# Tuning a minibinder along the edge of a Tenacibaculum SCP domain

Our starting design is an 84-residue minibinder that lays its fifth strand alongside a strand of its target, an SCP domain-containing protein from Tenacibaculum. The structures and every verdict on binding here come from computation, not from experiment.

Target sequence: MFTPPKQKFLPIALCLIFFITSCSSSEETVVAAAEEPVVEYIAPSTIENEILNRINDYRVSINLSALNNFNIVKVPALNHTHYMIDEQEISHDGFNDRASYLVENADIVSAAENVASGFTTAESVVDAWIASDGHRANIEGDYNYFDVIARKDSDGHWYYTNIFVKKP

Starting binder: MSNEILEYRVRYTVDGEEIEKTLTEEELKELIRRLREEHPDSKIRIEILAIVRRPDGSVYPQPMAYDENGEIGRASSQYFVLRR

In silico complex, binder last:
Amino acid sequence: MFTPPKQKFLPIALCLIFFITSCSSSEETVVAAAEEPVVEYIAPSTIENEILNRINDYRVSINLSALNNFNIVKVPALNHTHYMIDEQEISHDGFNDRASYLVENADIVSAAENVASGFTTAESVVDAWIASDGHRANIEGDYNYFDVIARKDSDGHWYYTNIFVKKP
Amino acid sequence: MSNEILEYRVRYTVDGEEIEKTLTEEELKELIRRLREEHPDSKIRIEILAIVRRPDGSVYPQPMAYDENGEIGRASSQYFVLRR
């Protein structure tokens, strides 16, 4: 009922440290005038963090390394999630463009994408992905970073875009 | 008018026999439950395509996935490798 199962795996508590780290990296934001606001931080939601944590719990349970969150990945994922909501249809339309964006802006060499809609909780969507051979292959892939966007359409139906990447 | 699921087409293998069926949503949920009960250790995987009609009348197959409770949703996956 409440094994605090992830309290030992609350690396998110480390996020408090980023706010005071000396690297503030504010130089990046200072350089990015109006033309670059899209690269600004995209705040994670509760369900998004739960998805990322559950995927990492799975990877660790089968002796794979946990993946690190990578907020820049949320940028193409957000755009695609909105696209799917507008279409009322999931797809991988534009995946090559999303991968190219990440190649150019995050120096990745490979990427994978799982999309979904209709699941109502992080547990449900992650368990469904793991139960599916193609989605599980992406979750188990040789990646080191990932992130996810989850958004509801106007009727309250969830849409998900989860992108995994490999940085050399 | 929103997209409409017309039917579900499923494929799975039990004891070496491949089975293909066309099912309603309720029949699909019952199949998922029954296979889980009858084959708890084998993790039989059901390939599921929803046949969906768009408001303009066009039809397309939508891959589906399901969780441990038999909740069914739309899902798809893809990958890309830059280097070789």
């Amino acid at each position: 009922m409440f094994t605090p199962p992830k309290q030992k795996f609350l690396p998110i508590a480390l996020c408090l440290i980023f706010f005071i780290t000396s690297c503030s990296s504010s130089e990046e934001t200072v350089v990015a005038a109006a033309e670059e606001p899209v690269v600004e931080y995209i705040a994670p939601s509760t369900i998004e963090n739960e998805i990322l944590n559950r995927i990492n719990d799975y990877r660790v349970s089968i002796n794979l390394s946990a993946l690190n969150n990578f907020n820049i990945v949320k940028v193409p994922a957000l755009n695609h999630t909105h696209y799917m909501i507008d279409e009322q249809e999931i797809s991988h339309d534009g995946f090559n463009d999303r991968a190219s964006y990440l190649v150019e802006n995050a120096d990745i060499v490979s990427a994978a994408e799982n999309v979904a809609s209709g699941f109502t909780t992080a547990e449900s969507v992650v368990d469904a992905w793991i139960a599916s051979d193609g989605h599980r292959a992406n979750i188990e892939g040789d990646y080191n970073y990932f992130d996810v966007i989850a958004r509801k359409d106007s009727d309250g139906h969830w849409y998900y875009t989860n992108i995994f990447v490999k940085k050399p | 008018m929103s997209n409409e699921i017309l039917e579900y087409r499923v494929r799975y293998t039990v004891d070496g026999e491949e089975i293909e069926k066309t099912l309603t949503e309720e029949e699909l949920k019952e199949l998922i439950r029954r296979l889980r009960e009858e084959h708890p250790d084998s993790k039989i995987r059901i390939e599921i395509l929803a046949i969906v009609r768009r408001p303009d009348g066009s039809v397309y197959p939508q891959p589906m996935a399901y969780d441990e409770n038999g909740e069914i949703g739309r899902a798809s996956s893809q990958y890309f490798v830059l280097r070789r």

Binder residues R74, S76, Q78, F80 and L82 form backbone hydrogen bonds with the target's S117, V115, E113, A111 and V109, respectively. Their side chains run from the target's I90, past H92 and F95, to a hydrophobic patch around A99 and V103. The binder's fourth strand rests against I90 and the target helix carrying S124 and A128, while binder R54 and R45 form salt bridges with target E89 and D133.

Each variant is built on the running best, initially this design, and compared with it.

## The paired strand and its neighbour

What happens with D67S/L82I, in the binder's fourth strand and tail?

Result: the modelled interface is essentially unchanged, so the starting design stays. S67 still touches the target's S124 but loses the aspartate's hydrogen bond to it. I82 keeps the leucine's contacts with target V103 and V109 and adds S110, while binder E71 now meets target T120. Both mutations may be harmless, or their effects may cancel.

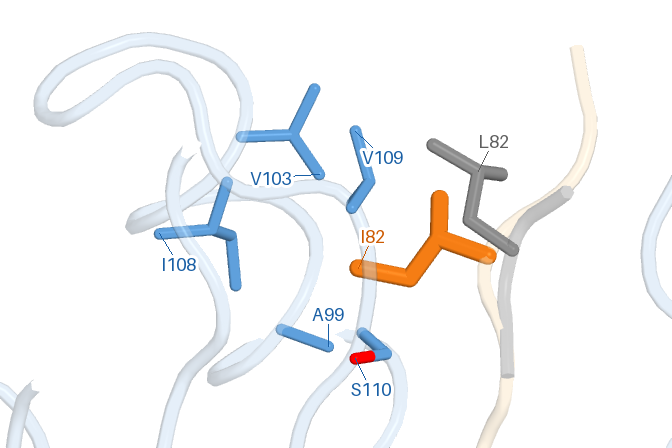
L82I near target V103, V109 and S110, with the old binder overlaid on the new pose; in the close-ups, the old side chain is gray, the new one orange and target residues blue. Throughout, dashed lines are the polar contacts of just the one model drawn; some don't hold up in repeat predictions, and the text doesn't count them.

How does R83F, the binder's penultimate residue, fare?

Result: a large predicted loss. Arginine lies against the target's V109, whereas phenylalanine only grazes it. A rigid ring may be unable to follow the surface as a flexible chain does, though this small contact change hardly explains so big a drop.

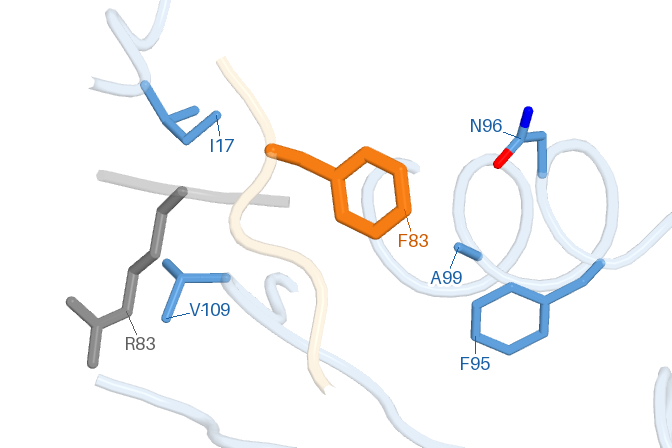
R83F with target F95, A99 and V109, the old binder overlaid on the new pose.

What does R74W do in the fifth strand?

Result: the modelled interface deteriorates sharply. Besides pairing with the target strand, arginine rests on target I90 and hydrogen-bonds to S117, Y159 and the backbone of Q88. With tryptophan, the binder cannot be placed reliably, suggesting that this largely polar site suits a slender side chain better than a broad ring.

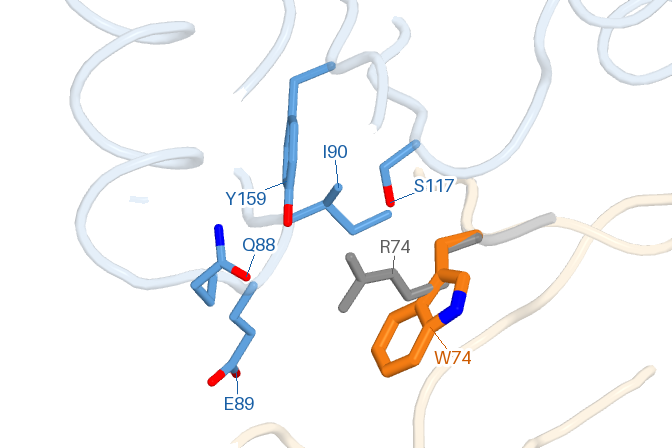
R74W among target Q88, I90, S117 and Y159.

And Q78L, midway along that strand?

Result: no real predicted change, and the mutation is set aside. Leucine covers the target's H92 and F95 as glutamine does, and binder L82 picks up target I108. The hydrogen bonds to target E113 and N138 come from the binder's backbone, which probably makes the glutamine amide dispensable.

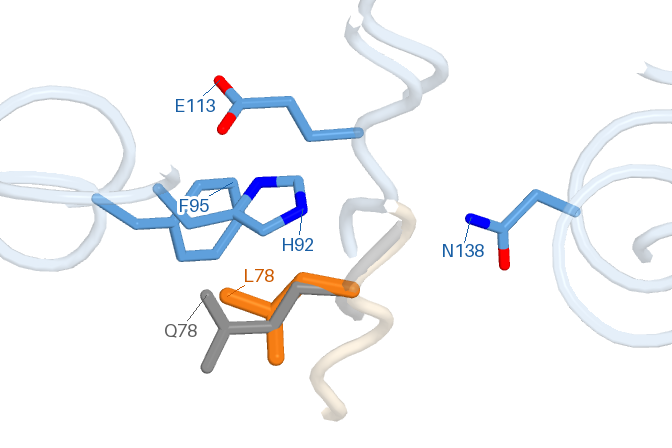
Q78L beside target H92, F95, E113 and N138.

What about D67E, in the fourth strand?

Result: predicted binding falls steeply. The aspartate sits against the target's S124 and hydrogen-bonds to it. Glutamate has the same charge and just one more methylene, yet yields no trustworthy model of the complex.

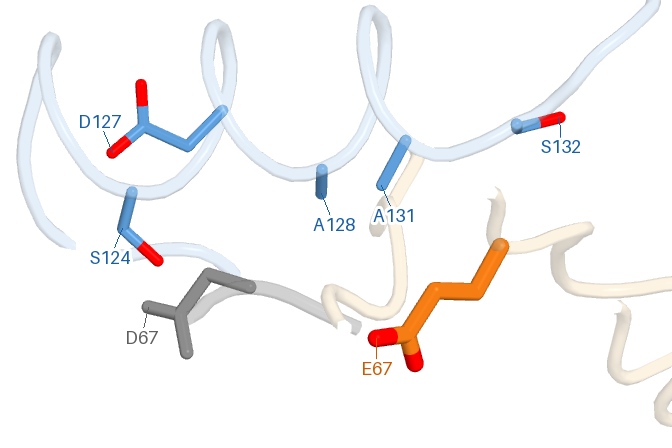
D67E near target S124, D127 and A128, with the variant placed on the earlier design's pose.

How does the uncharged D67Q compare?

Result: this is also a large predicted loss. No dependable pose emerges, so we cannot see what replaces the contact with target S124. Glutamate and glutamine both fare badly while serine is tolerated alongside L82I, so length looks more important than charge.

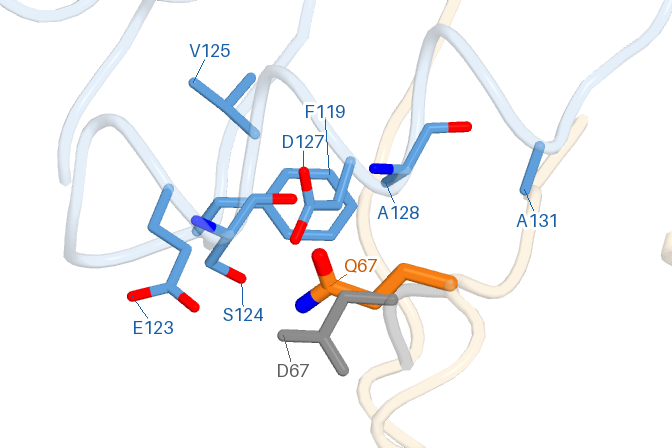
D67Q near target E123, S124 and D127, with the variant placed on the earlier design's pose.

What follows from A75L, back in the fifth strand?

Result: the modelled interface gets much worse. Leucine keeps alanine's contact with target H135 and reaches W129. However, binder A65 leaves target A128, D67 loses its hydrogen bond to S124, and binder E68 moves away from target D127. The extra bulk seems to lever the fourth strand off the target helix.

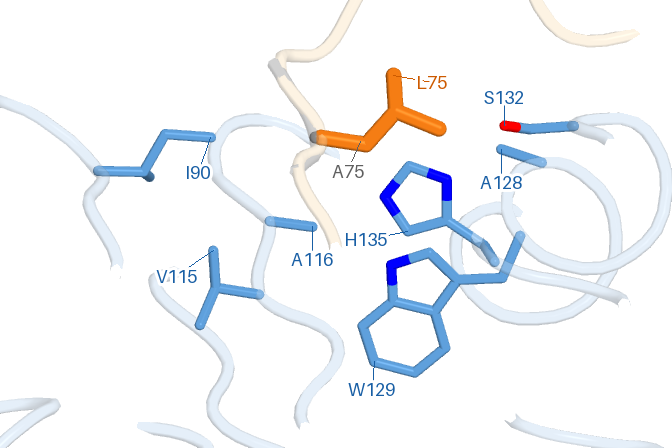
A75L among target V115, A128, W129 and H135.

How does the fourth strand respond to Q62W?

Result: with a heavy predicted loss. Glutamine leans on the target's I90, but the tryptophan variant has no reliable binding pose. Although an indole can pair well with isoleucine, there may be too little room here.

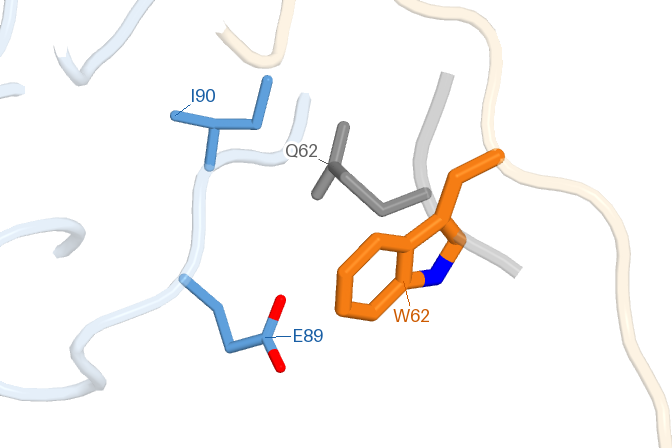
Q62W next to target E89 and I90.

What does R74E/Y79W, a pair in the fifth strand, bring?

Result: the modelled interface deteriorates badly, leaving the starting design as the running best. E74 retains the contacts with target I90 and S117 but loses the hydrogen bonds to Q88 and Y159. W79 touches target A112 just as tyrosine does, and binder E68 ends up near another acid, target E123. The lost bonds are a plausible cause, but neither mutation is tested alone.

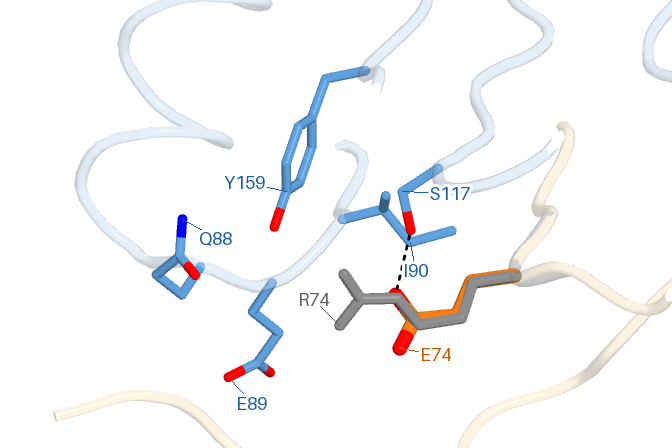
R74E with target Q88, I90, S117 and Y159.

## The target's 87–89 stretch and hydrophobic patch

What comes of N3Y, near the binder's N-terminus?

Result: a predicted gain, making this the running best. Asparagine hydrogen-bonds to the backbone of target Q88. Tyrosine instead lies across Q88 and E89 and hydrogen-bonds to E89 and the backbone of E87. A ring with a polar tip can cover surface while satisfying polar partners, which likely suits this stretch. Binder R45 also settles against target A131 and R136.

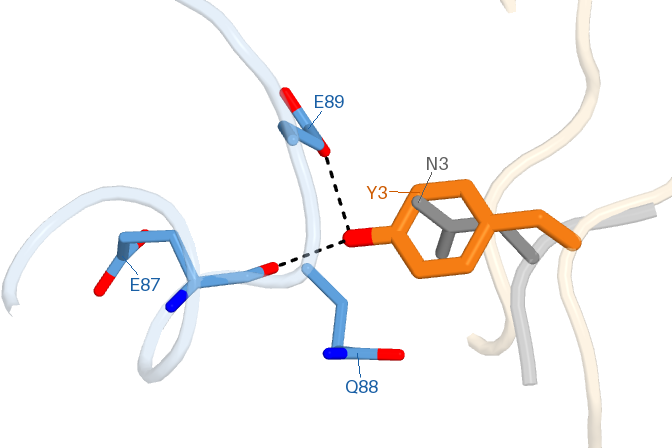
N3Y beside target E87, Q88 and E89.

With Y3 in place, what does F80W do at the end of the fifth strand?

Result: the modelled interface improves, and W80 is carried forward. Phenylalanine touches the target's F95, A99 and S110. Tryptophan keeps these and the backbone pairing with A111, and extends to V103. The larger ring appears to fill the hydrophobic patch more completely.

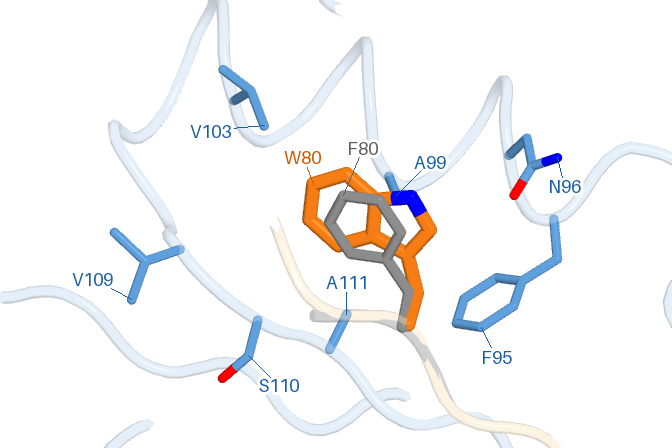
F80W among target F95, A99, V103 and S110.

## The binder's other strands and its loops

Does R11S, in the first strand, make a difference?

Result: the prediction holds level, and R11 stays. Neither arginine nor serine has a lasting contact with the target, consistent with a position outside the interface.

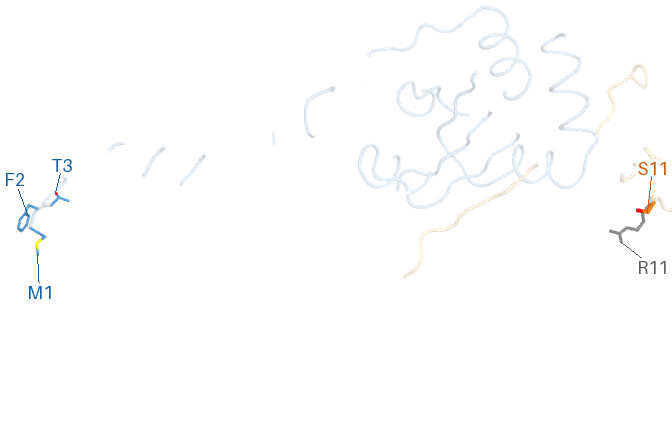
R11S with the target's M1, F2 and T3.

What about E20K/E47D, in the second and third strands?

Result: neither a predicted gain nor a loss, so the pair is dropped. Binder position 20 makes no consistent target contact with either residue. Shortening E47 takes a negative charge away from the target's D133, but any repulsion relieved seems minor.

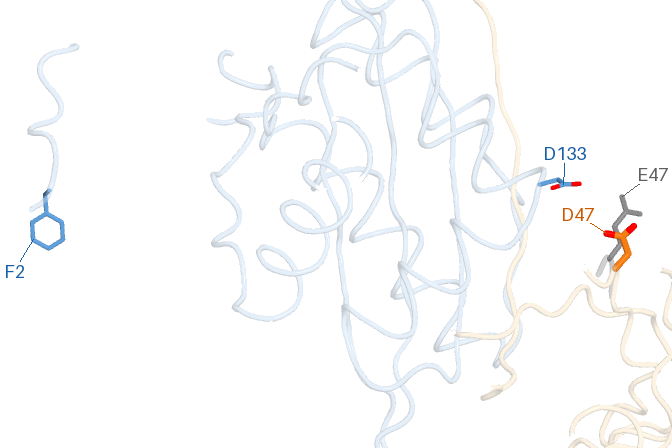
E47D with the target's F2 and D133.

How do the loop mutations R45Q/E68S play out?

Result: a predicted gain, and both join the running best. R45 has a salt bridge to target D133 and a hydrogen bond to the A131 backbone, but also presses against the positive R136. Q45 instead nestles against S132 and D133, hydrogen-bonding to the D133 backbone. Meanwhile, S68 replaces a glutamate lying against the target's acidic D127 with a hydrogen bond to it. Both mutations remove a like-charge pairing, which may explain the gain, though their shares cannot be separated.

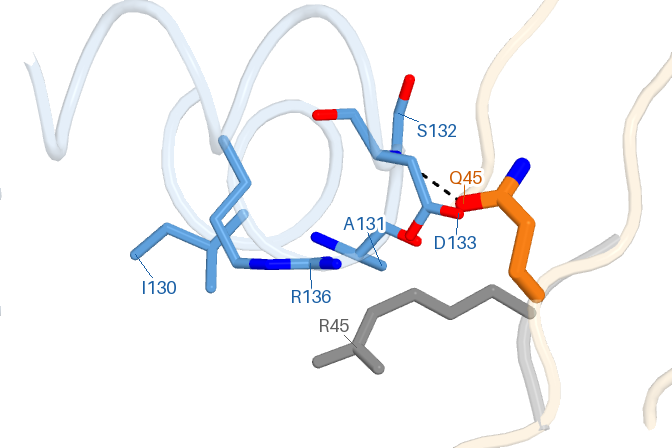
R45Q near target A131, S132, D133 and R136.

What if that position changes again, with Q45L?

Result: the modelled interface deteriorates, so Q45 remains. Leucine still touches target D133 but loses S132 and cannot make the side-chain hydrogen bond. This suggests that glutamine's amide contributes something beyond being uncharged.

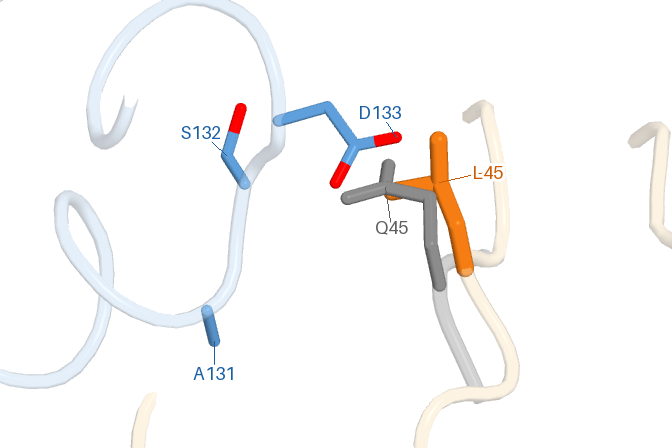
Q45L beside target A131, S132 and D133.

## Around the target's H92 and E89

What is the effect of S76F, in the fifth strand?

Result: a predicted loss. Phenylalanine preserves the backbone bonds to target H92, H135 and V115, and binder S77 and Q78 even add backbone bonds to H135 and H92, respectively. What disappears is the serine hydroxyl's bond to H92. A small polar group probably fits beside these histidines better than a ring.

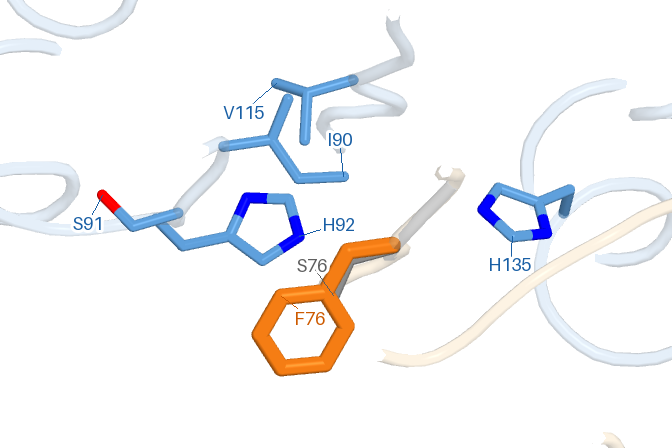
S76F among target H92, V115 and H135.

How does Q78T do, two residues along?

Result: the modelled interface is about as good as before, and Q78 is retained. Threonine reproduces the contacts with target H92 and F95 and the backbone bonds to E113 and N138. As with leucine, the exact side chain seems to matter little.

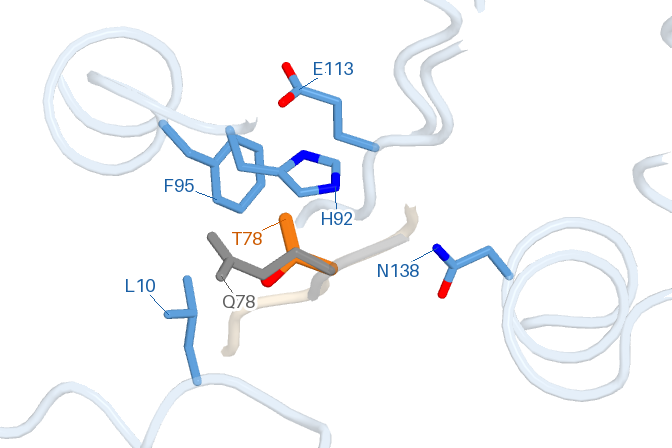
Q78T with target H92, F95, E113 and N138, the old binder overlaid on the new pose.

What does R54A do in the third strand?

Result: predicted binding weakens, and the arginine stays. R54 lies against the target's E89 and forms a salt bridge with it. Alanine loses touch with the target, and binder Y60 also comes off E89. The arginine may both complement the charge and help hold this cluster together.

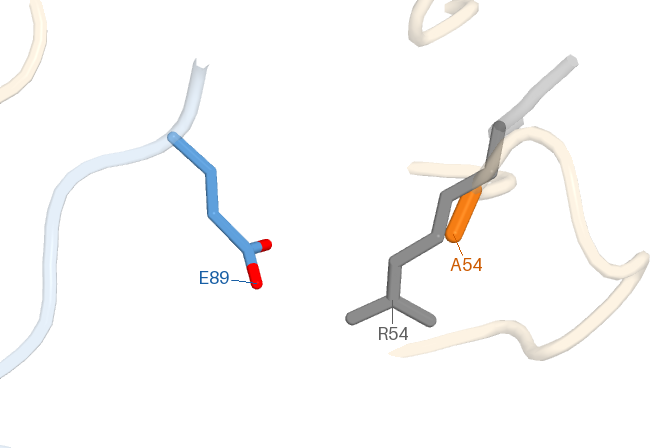
R54A opposite target E89.

## What this target wants

The best design overall carries N3Y/R45Q/E68S/F80W. Its interface is confidently modelled, and it represents a large predicted gain over the start.

Final binder: MSYEILEYRVRYTVDGEEIEKTLTEEELKELIRRLREEHPDSKIQIEILAIVRRPDGSVYPQPMAYDSNGEIGRASSQYWVLRR

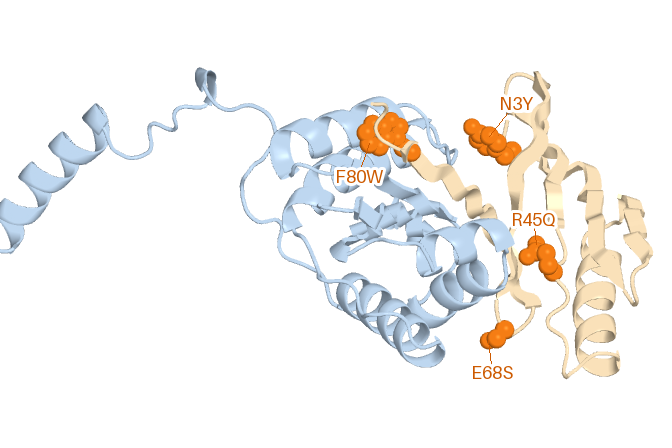
The final complex, with the target in pale blue, the binder in pale orange and the side chains that differ from the start as orange spheres.

The predictions favor a binder strand that pairs with target residues 109–117, with tryptophan at binder position 80 covering F95, A99 and V103. Around the target's E89, they favor the binder's Y3 and positive R54. Near target D133 and D127, the neutral hydrogen-bonding pair Q45 and S68 does better than the original charged pair.

Size appears to matter in the middle. The models prefer a small alanine at binder position 75, serine at 76 and a short side chain at 67. Arginine is the best option tried at 74, although its side-chain hydrogen bonds are absent from the final model. Position 78 accepts glutamine, leucine or threonine, while 11, 20 and 47 seem to offer little.

The predictions argue against large rings at binder positions 62, 74, 76 and 83, against leucine at 45 or 75, and against lengthening 67. Extra bulk is favored at 3 and 80, where it reaches more of the target while the rest of the interface holds.